# Substitutions in a minibinder against 7,8-dihydroneopterin aldolase

The target was bacterial 7,8-dihydroneopterin aldolase, an enzyme of folate biosynthesis.

Target sequence: MGIIRLNNMNFYGYHGVYEFEKEQGTNFEIDLELFTDLTKSSASDNIEDTINYEDVYELVKKVFGSKSYFLLEKLANSICRSIFKEYKIEKLIIRVRKIDAPIDGKLDSVEIQLSRKKSDYV

Starting design, a helical minibinder of 73 residues: GRERERARRRARRAARNVINYGLYYTPEEAEELLRAFERVSSAEEFREVKWKANRILLRNYHALLARRELLGQ

Predicted complex (target, then binder):
């Protein structure tokens, strides 16, 4: 059993509840952990035996930009659903950060983390 | 180093939002904030400048919403 991590993917997006977030956008960061069996690919060195992380990045980018969501967890859940649809994996962990969340307070960012299995999506 | 560089990168991203959200800042407020973000060199400095920017943004945004309600928009 192994993990493929896509760390700190940076996207500009229009997710949020404030008008200025939906109309002008803001910065987001995404971490993704794919829990998958790497035994075959580590032995065979065959790209067909693994999950192509370039394709995963492009899928994340596509889902991220396809709609505007009010909630970070809804965005995160939509990404997980699409990944489970396209890939055979055991478990996903996703973190979505809103870097410049419009909060009257001192903090670095707002982050939502989800842990999901394919069974969470019917 | 690495901490200083990270803080500067975050400041540049946040400064972009000041520009993009320009309707919610007076010219004086925006100029002051952009200069402040340019000087950021630590995580604490970033948090302080970001906090000031957000406070002004939210105050001015809510004032705009209240004005629109009074004008029937």
């Amino acid at each position: 059993m192994g993990i493929i991590r896509l760390n700190n993917m940076n996207f500009y997006g229009y997710h949020g509840v404030y008008e200025f977030e939906k109309e002008q956008g803001t910065n987001f960061e995404i971490d993704l952990e794919l829990f998958t069996d790497l035994t075959k690919s580590s032995a065979s060195d065959n790209i067909e035996d693994t999950i192509n992380y370039e394709d995963v990045y492009e899928l994340v980018k596509k889902v991220f930009g396809s709609k505007s969501y009010f909630l970070l967890e809804k965005l995160a859940n939509s990404i997980c659903r699409s990944i489970f649809k396209e890939y055979k994996i055991e478990k996903l962990i996703i973190r979505v950060r809103k870097i410049d969340a419009p909060i009257d307070g001192k903090l670095d960012s707002v982050e939502i983390q989800l842990s999901r299995k394919k069974s969470d999506y019917v | 180093g690495r901490e200083r560089e990270r803080a500067r990168r975050r400041a540049r991203r946040a400064a972009r939002n000041v520009i993009n959200y320009g309707l919610y800042y007076t010219p004086e407020e925006a100029e002051e904030l952009l200069r402040a973000f340019e000087r950021v060199s630590s995580a604490e400095e970033f948090r302080e400048v970001k906090w000031k920017a957000n406070r002004i943004l939210l105050r001015n945004y809510h004032a705009l919403l209240a004005r629109r309600e009074l004008l029937g928009q």

The site on the target comprised strand residues N10, Y12, T26, N27 and E29, a partly helical stretch from Y18 to G25, and a loop from I99 to D108. Binder helix 1 lay mainly against the strands, while helix 3 followed the loop and reached target Y18, E19 and F20.

All structures and binding effects here were computed rather than measured, and may be mistaken. Each trial made one substitution in the working design, the best binder up to that point.

## Trial 1: Y61I

Binder Y61, in helix 3, rested against target Y18, E19 and F20. Replacing it with isoleucine caused a large predicted loss. The variant could not be placed reliably on the target, so its contacts were unknown. A short, branched side chain probably could not cover the surface that the ring had.

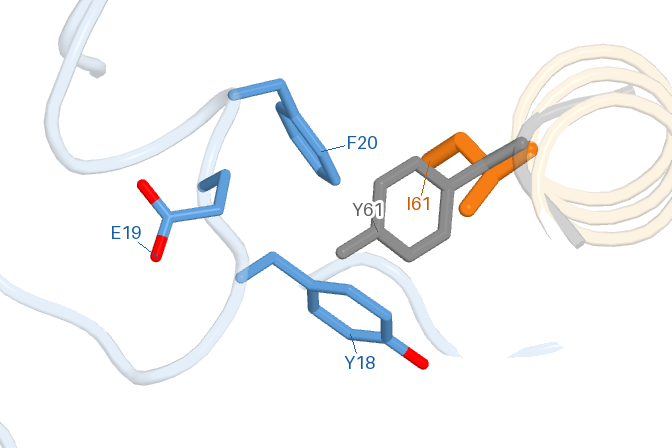
Y61I beside target Y18, E19 and F20, with the old side chain gray, the new one orange and target residues blue. Throughout, dashed lines are the polar contacts of just the one model drawn; the discussion ignores those that don't recur across predictions.

## Trial 2: R16K

Lysine replaced binder R16, a helix 1 residue with no lasting hold on the target. Computed binding stayed level. The lysine found no regular partner either, so the exchange apparently mattered little to the interface.

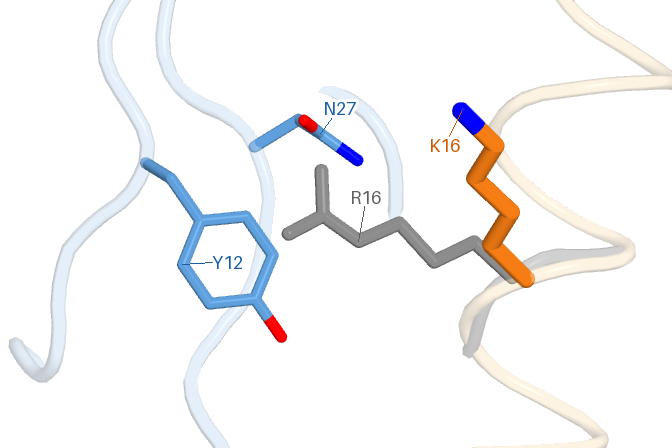
R16K with target Y12 and N27.

## Trial 3: R13M

In helix 1, binder R13 hydrogen-bonded to target N10, formed a salt bridge with E29 and touched N27 and I99. Methionine here gave a large predicted gain, and R13M entered the working design.

M13 lay against target N27 and hydrogen-bonded to it through its own backbone, while binder R10 and F46 gained contact with target I99. A smaller, nonpolar side chain may have let the binder settle more snugly, outweighing the lost polar bonds.

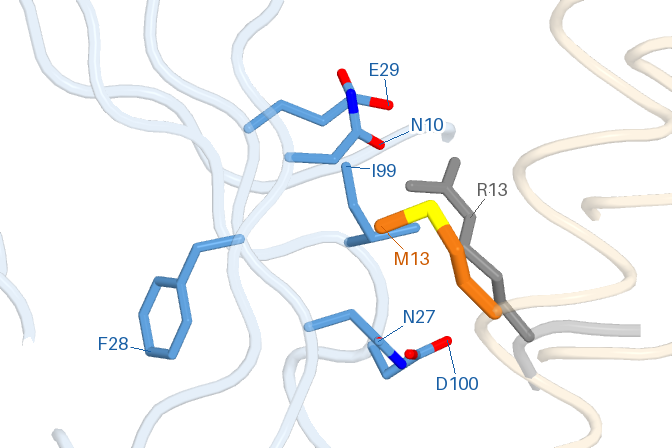
R13M among target N10, N27, E29 and I99.

## Trial 4: M13S

Binder M13, lying against target N27, was changed to serine. The result was a poorer predicted binder. Serine kept both the contact and the backbone hydrogen bond with N27, so no lost partner explained the drop. Methionine's greater nonpolar surface may have made the difference.

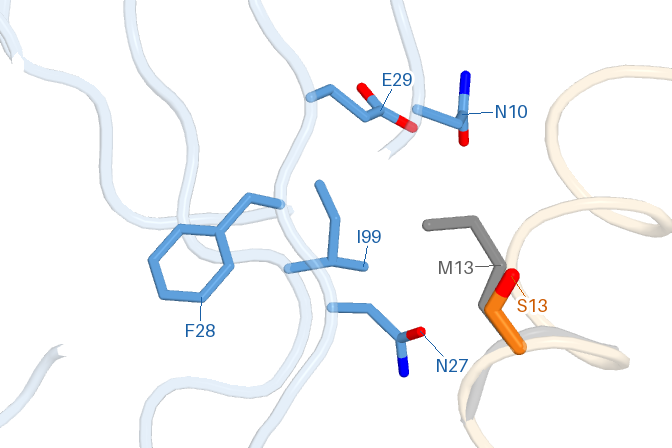
M13S among target N10, N27, E29 and I99.

## Trial 5: F46L

Leucine took the place of binder F46, which touched target I99 from helix 3. The modelled interface was about as good as before. L46 made no consistent contact, and binder K50 traded a hydrogen bond to the target L107 backbone for a salt bridge with target D100. The ring's contact seemed dispensable, or was compensated.

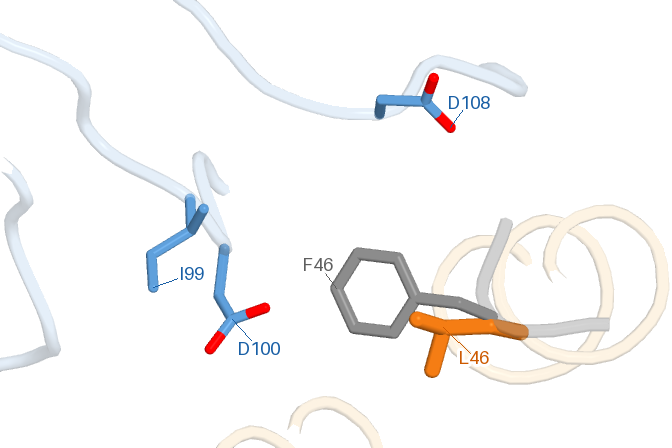
F46L near target I99, D100 and D108.

## Trial 6: Y21I

Binder Y21, in helix 1, lay across target F20, Q24 and G25 and hydrogen-bonded to the G25 backbone. With isoleucine there, computed binding went down sharply.

I21 touched target E23 and Q24, having lost F20 and the hydrogen bond, and binder R10 shifted from target E29 and I99 to D100. Isoleucine likely lacked the reach and the hydrogen-bond donor to hold this end of the helix in place.

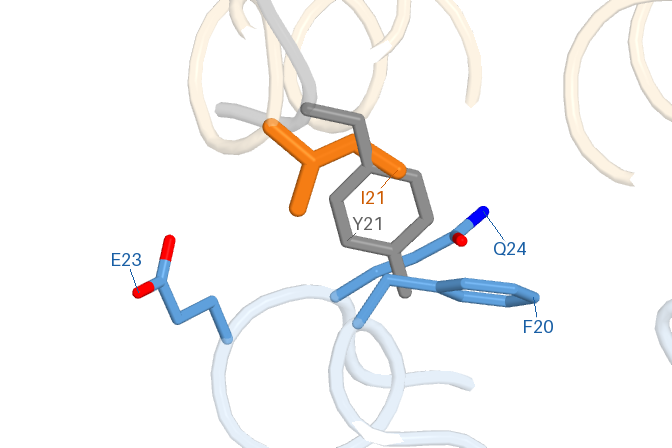
Y21I with target F20, E23 and Q24, the old binder superimposed on the new pose.

## Trial 7: R55N

Binder R55, which leaned on target D104 from helix 3, became asparagine. There was neither a predicted gain nor a loss. N55 hydrogen-bonded to D104, suggesting that a neutral donor could serve this aspartate as well as a positive charge.

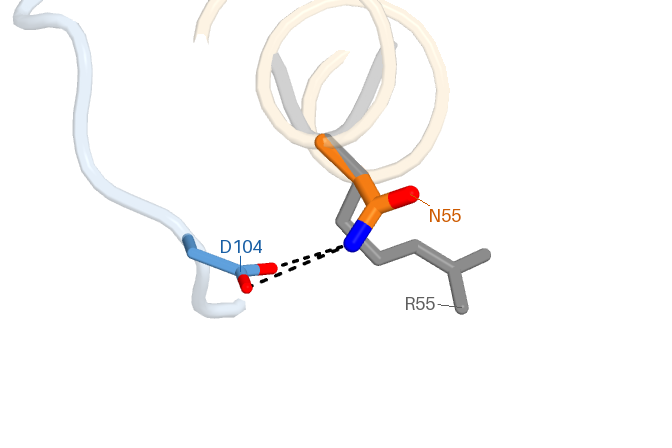
R55N beside target D104.

## Trial 8: R10D

In helix 1, binder R10 formed a salt bridge with target E29 and touched I99, but sat near the like charge of target R97. Reversing its charge with aspartate left computed binding about the same.

D10 kept the I99 contact and now faced a like charge in E29. Binder R6 took over the salt bridge, which may have cushioned the change.

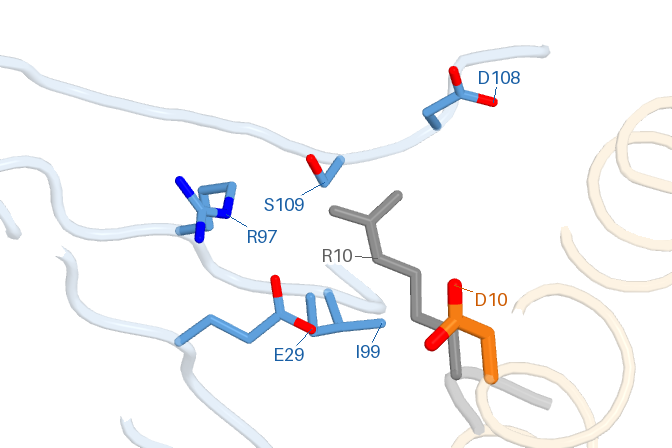
R10D among target E29, R97, I99 and D108.

## Trial 9: A14K

Lysine replaced binder A14, a helix 1 residue that only grazed target N27 and D100. The modelled interface deteriorated badly.

Although K14 formed a salt bridge with D100, binder M13 and N17 lost their hydrogen bonds to target N27, and binder Y21 lost its packing against target G25. The long side chain probably crowded the helix away from the strand.

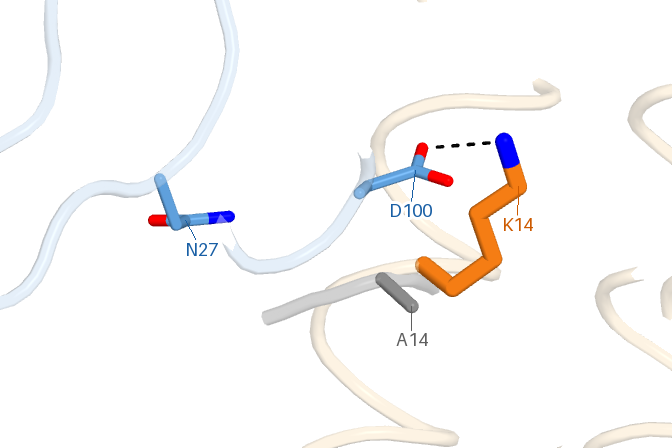
A14K with target N27 and D100.

## Trial 10: R55Q

Binder R55, in contact with target D104, was changed to glutamine. Computed binding held steady. Like asparagine, glutamine hydrogen-bonded to D104, so this position appeared to accept polar side chains of different lengths.

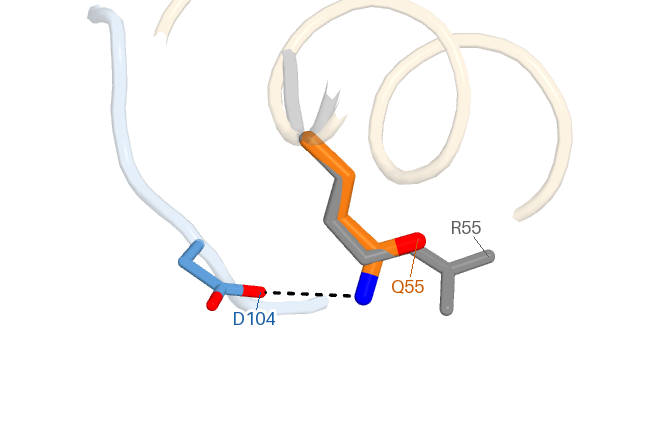
R55Q beside target D104.

## Trial 11: L58Y

Binder L58, in helix 3, nestled among target Y18, P102 and I103. Substituting tyrosine produced a much poorer predicted binder. Y58 only brushed Y18 and P102, and binder N54 also lost contact with target P102. The rigid ring was probably too large for the hydrophobic patch that leucine fitted.

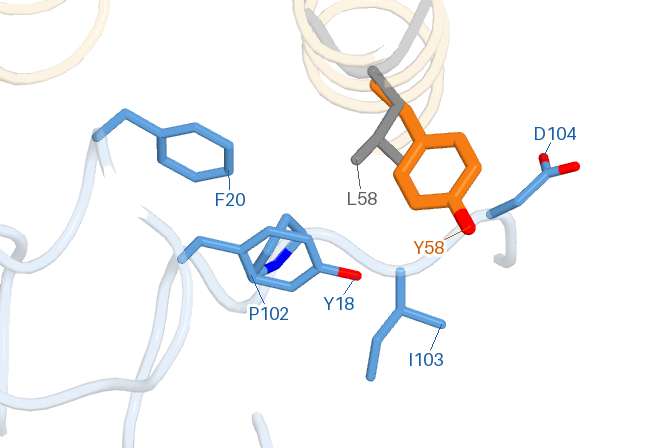
L58Y among target Y18, P102, I103 and D104.

## Trial 12: N20T

Threonine replaced binder N20, which hydrogen-bonded to target Y12 from helix 1. The modelled interface neither improved nor deteriorated. Some other contacts shifted, but T20 preserved the bond to Y12, which likely explained the tolerance.

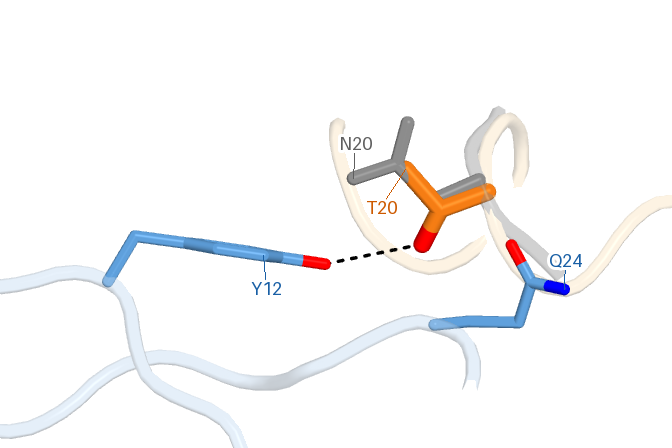
N20T with target Y12 and Q24.

## Trial 13: N17L

Binder N17, in helix 1, hydrogen-bonded to target T26, N27 and D100. When it became leucine, computed binding went up, and N17L joined R13M in the working design.

L17 rested against target Y12 and D100. Binder M13 gained contact with target I99, and binder R10 left target E29 and R97 to hydrogen-bond with the I99 and D108 backbones. Nonpolar contact with the tyrosine ring may have been worth more than hydrogen bonds that merely replaced bonds to water.

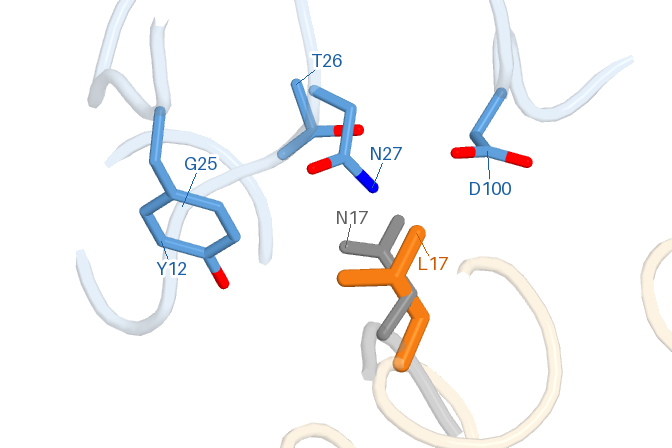
N17L among target Y12, T26, N27 and D100.

## Trial 14: R4E

Binder R4, early in helix 1 and without a regular target partner, became glutamate. The variant was an equally good predicted binder. E4 also stayed off the target. Binder R10 returned from the target loop to target E29, suggesting that its two arrangements were similarly favorable.

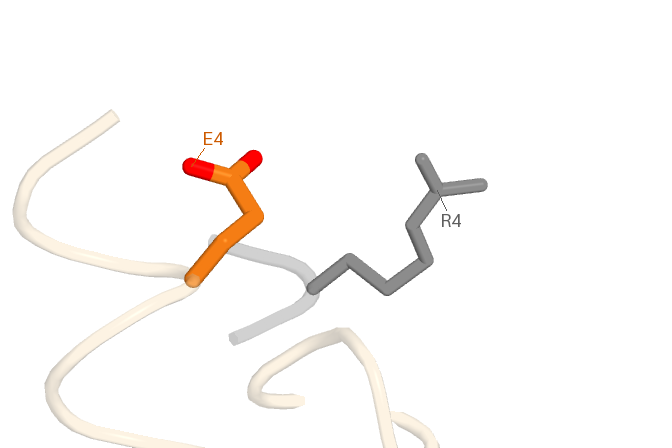
R4E, with no target residue near enough to be shown.

## Trial 15: R10F

Phenylalanine replaced binder R10, which touched target I99 and hydrogen-bonded to the I99 and D108 backbones. A large predicted loss followed.

F10 kept the I99 contact but lost the hydrogen bonds. Since aspartate had been tolerated without those bonds, albeit before N17L, the cost may also have come from putting a bulky nonpolar ring in charged surroundings.

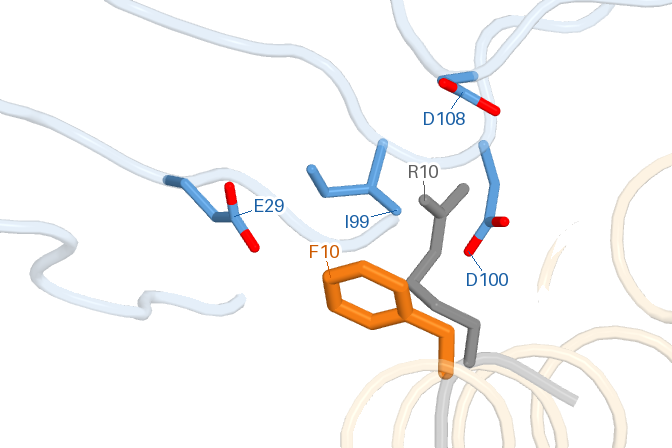
R10F among target E29, I99, D100 and D108.

## Trial 16: Y21R

Binder Y21, touching target F20 and Q24 and bonded to the G25 backbone, was changed to arginine. Computed binding was essentially unchanged. R21 retained those interactions and added a hydrogen bond to target T26. Taken with Y21I, this suggested that reach and a donor group mattered more than aromaticity.

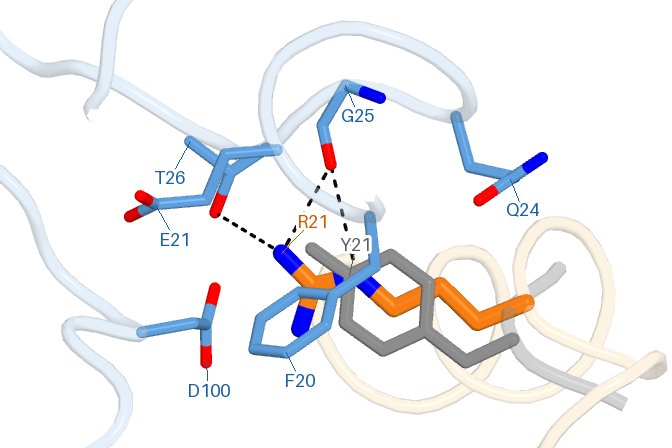
Y21R with target F20, Q24, G25 and T26.

## Trial 17: Y61L

Leucine replaced binder Y61 against target Y18, E19 and F20. The modelled interface deteriorated. L61 still met both aromatic residues but no longer reached E19. As with isoleucine, an aliphatic side chain seemed unable to match the broad face of tyrosine.

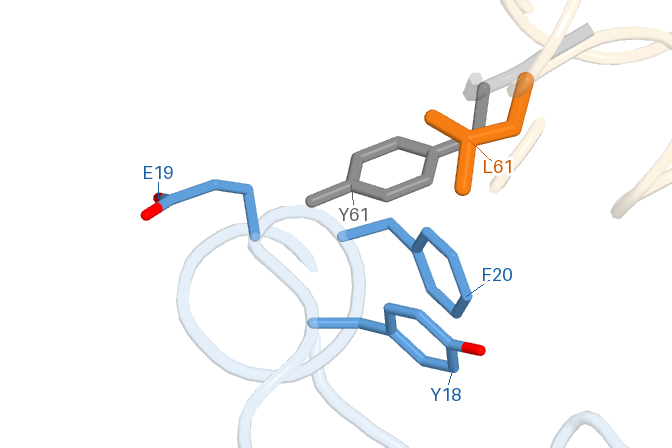
Y61L beside target Y18, E19 and F20.

## Trial 18: E48W

Binder E48, in helix 3, lay against target K106 and formed a salt bridge with it. Tryptophan here brought no appreciable predicted change. W48 kept the contact without the charge pair, perhaps compensating by laying its ring along the lysine's carbon chain.

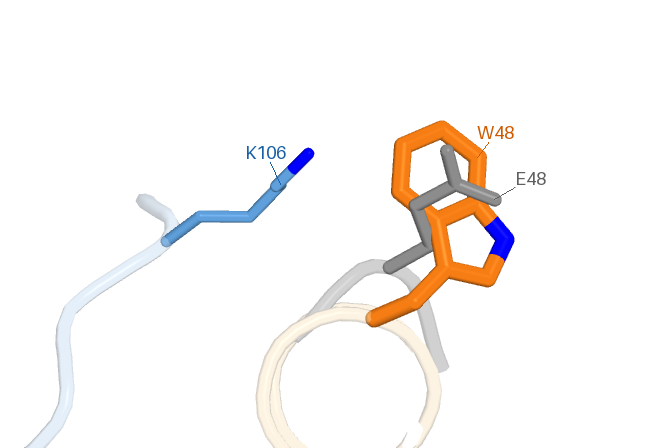
E48W beside target K106.

## Trial 19: L17Q

Binder L17, in contact with target Y12 and D100, became glutamine. Computed binding went down. Q17 hydrogen-bonded to target T26 but gave up leucine's contacts, and binder R10 replaced binder K50 in a salt bridge with target D100. That both amides trailed leucine pointed to a preference for nonpolar contact here.

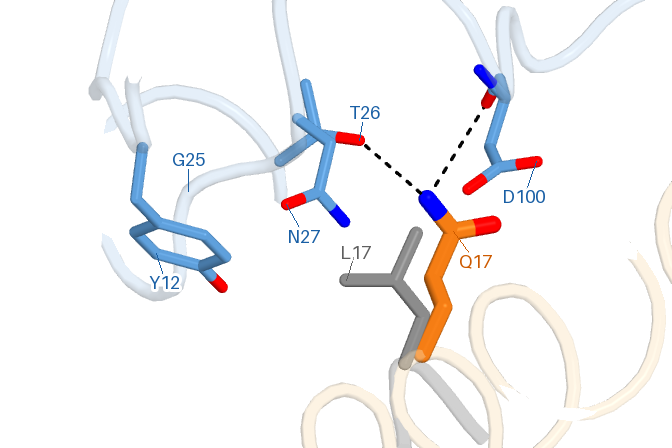
L17Q among target Y12, T26, N27 and D100.

## The final design: R13M+N17L

The best design carried R13M+N17L. It was a far better predicted binder than the start, and its interface was modelled with confidence.

Final sequence: GRERERARRRARMAARLVINYGLYYTPEEAEELLRAFERVSSAEEFREVKWKANRILLRNYHALLARRELLGQ

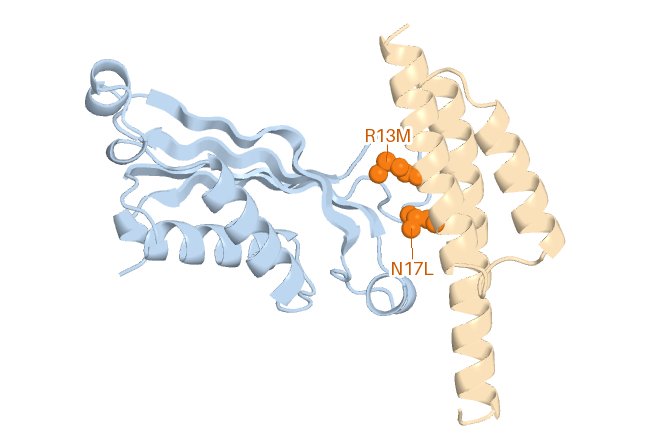
The final complex, with the target pale blue, the binder pale orange and the substituted side chains M13 and L17 as orange spheres.

## What this target wants from a binder

On binder helix 1, the predictions favored medium-sized nonpolar side chains: methionine at 13 against target N27 and I99, and leucine at 17 against target Y12 and D100. Between them, position 14 did better with a small side chain. Binder position 21 suited a long donor, tyrosine or arginine, reaching target F20 and the G25 backbone. Position 20 accepted either asparagine or threonine as a partner for target Y12, and position 10 tolerated either charge.

On binder helix 3, they favored leucine at 58 against target Y18, P102 and I103, and tyrosine at 61 across target Y18, E19 and F20. Binder positions 46, 48 and 55 tolerated the substitutions tried. Binder W51 and N54 also held the target loop, but were never varied.

The predictions argued against aromatic bulk at binder positions 10 and 58, lysine at 14, isoleucine at 21, aliphatic replacements at 61, and polar side chains at 13 and 17. Overall, fit appeared to count for more than an added salt bridge or hydrogen bond.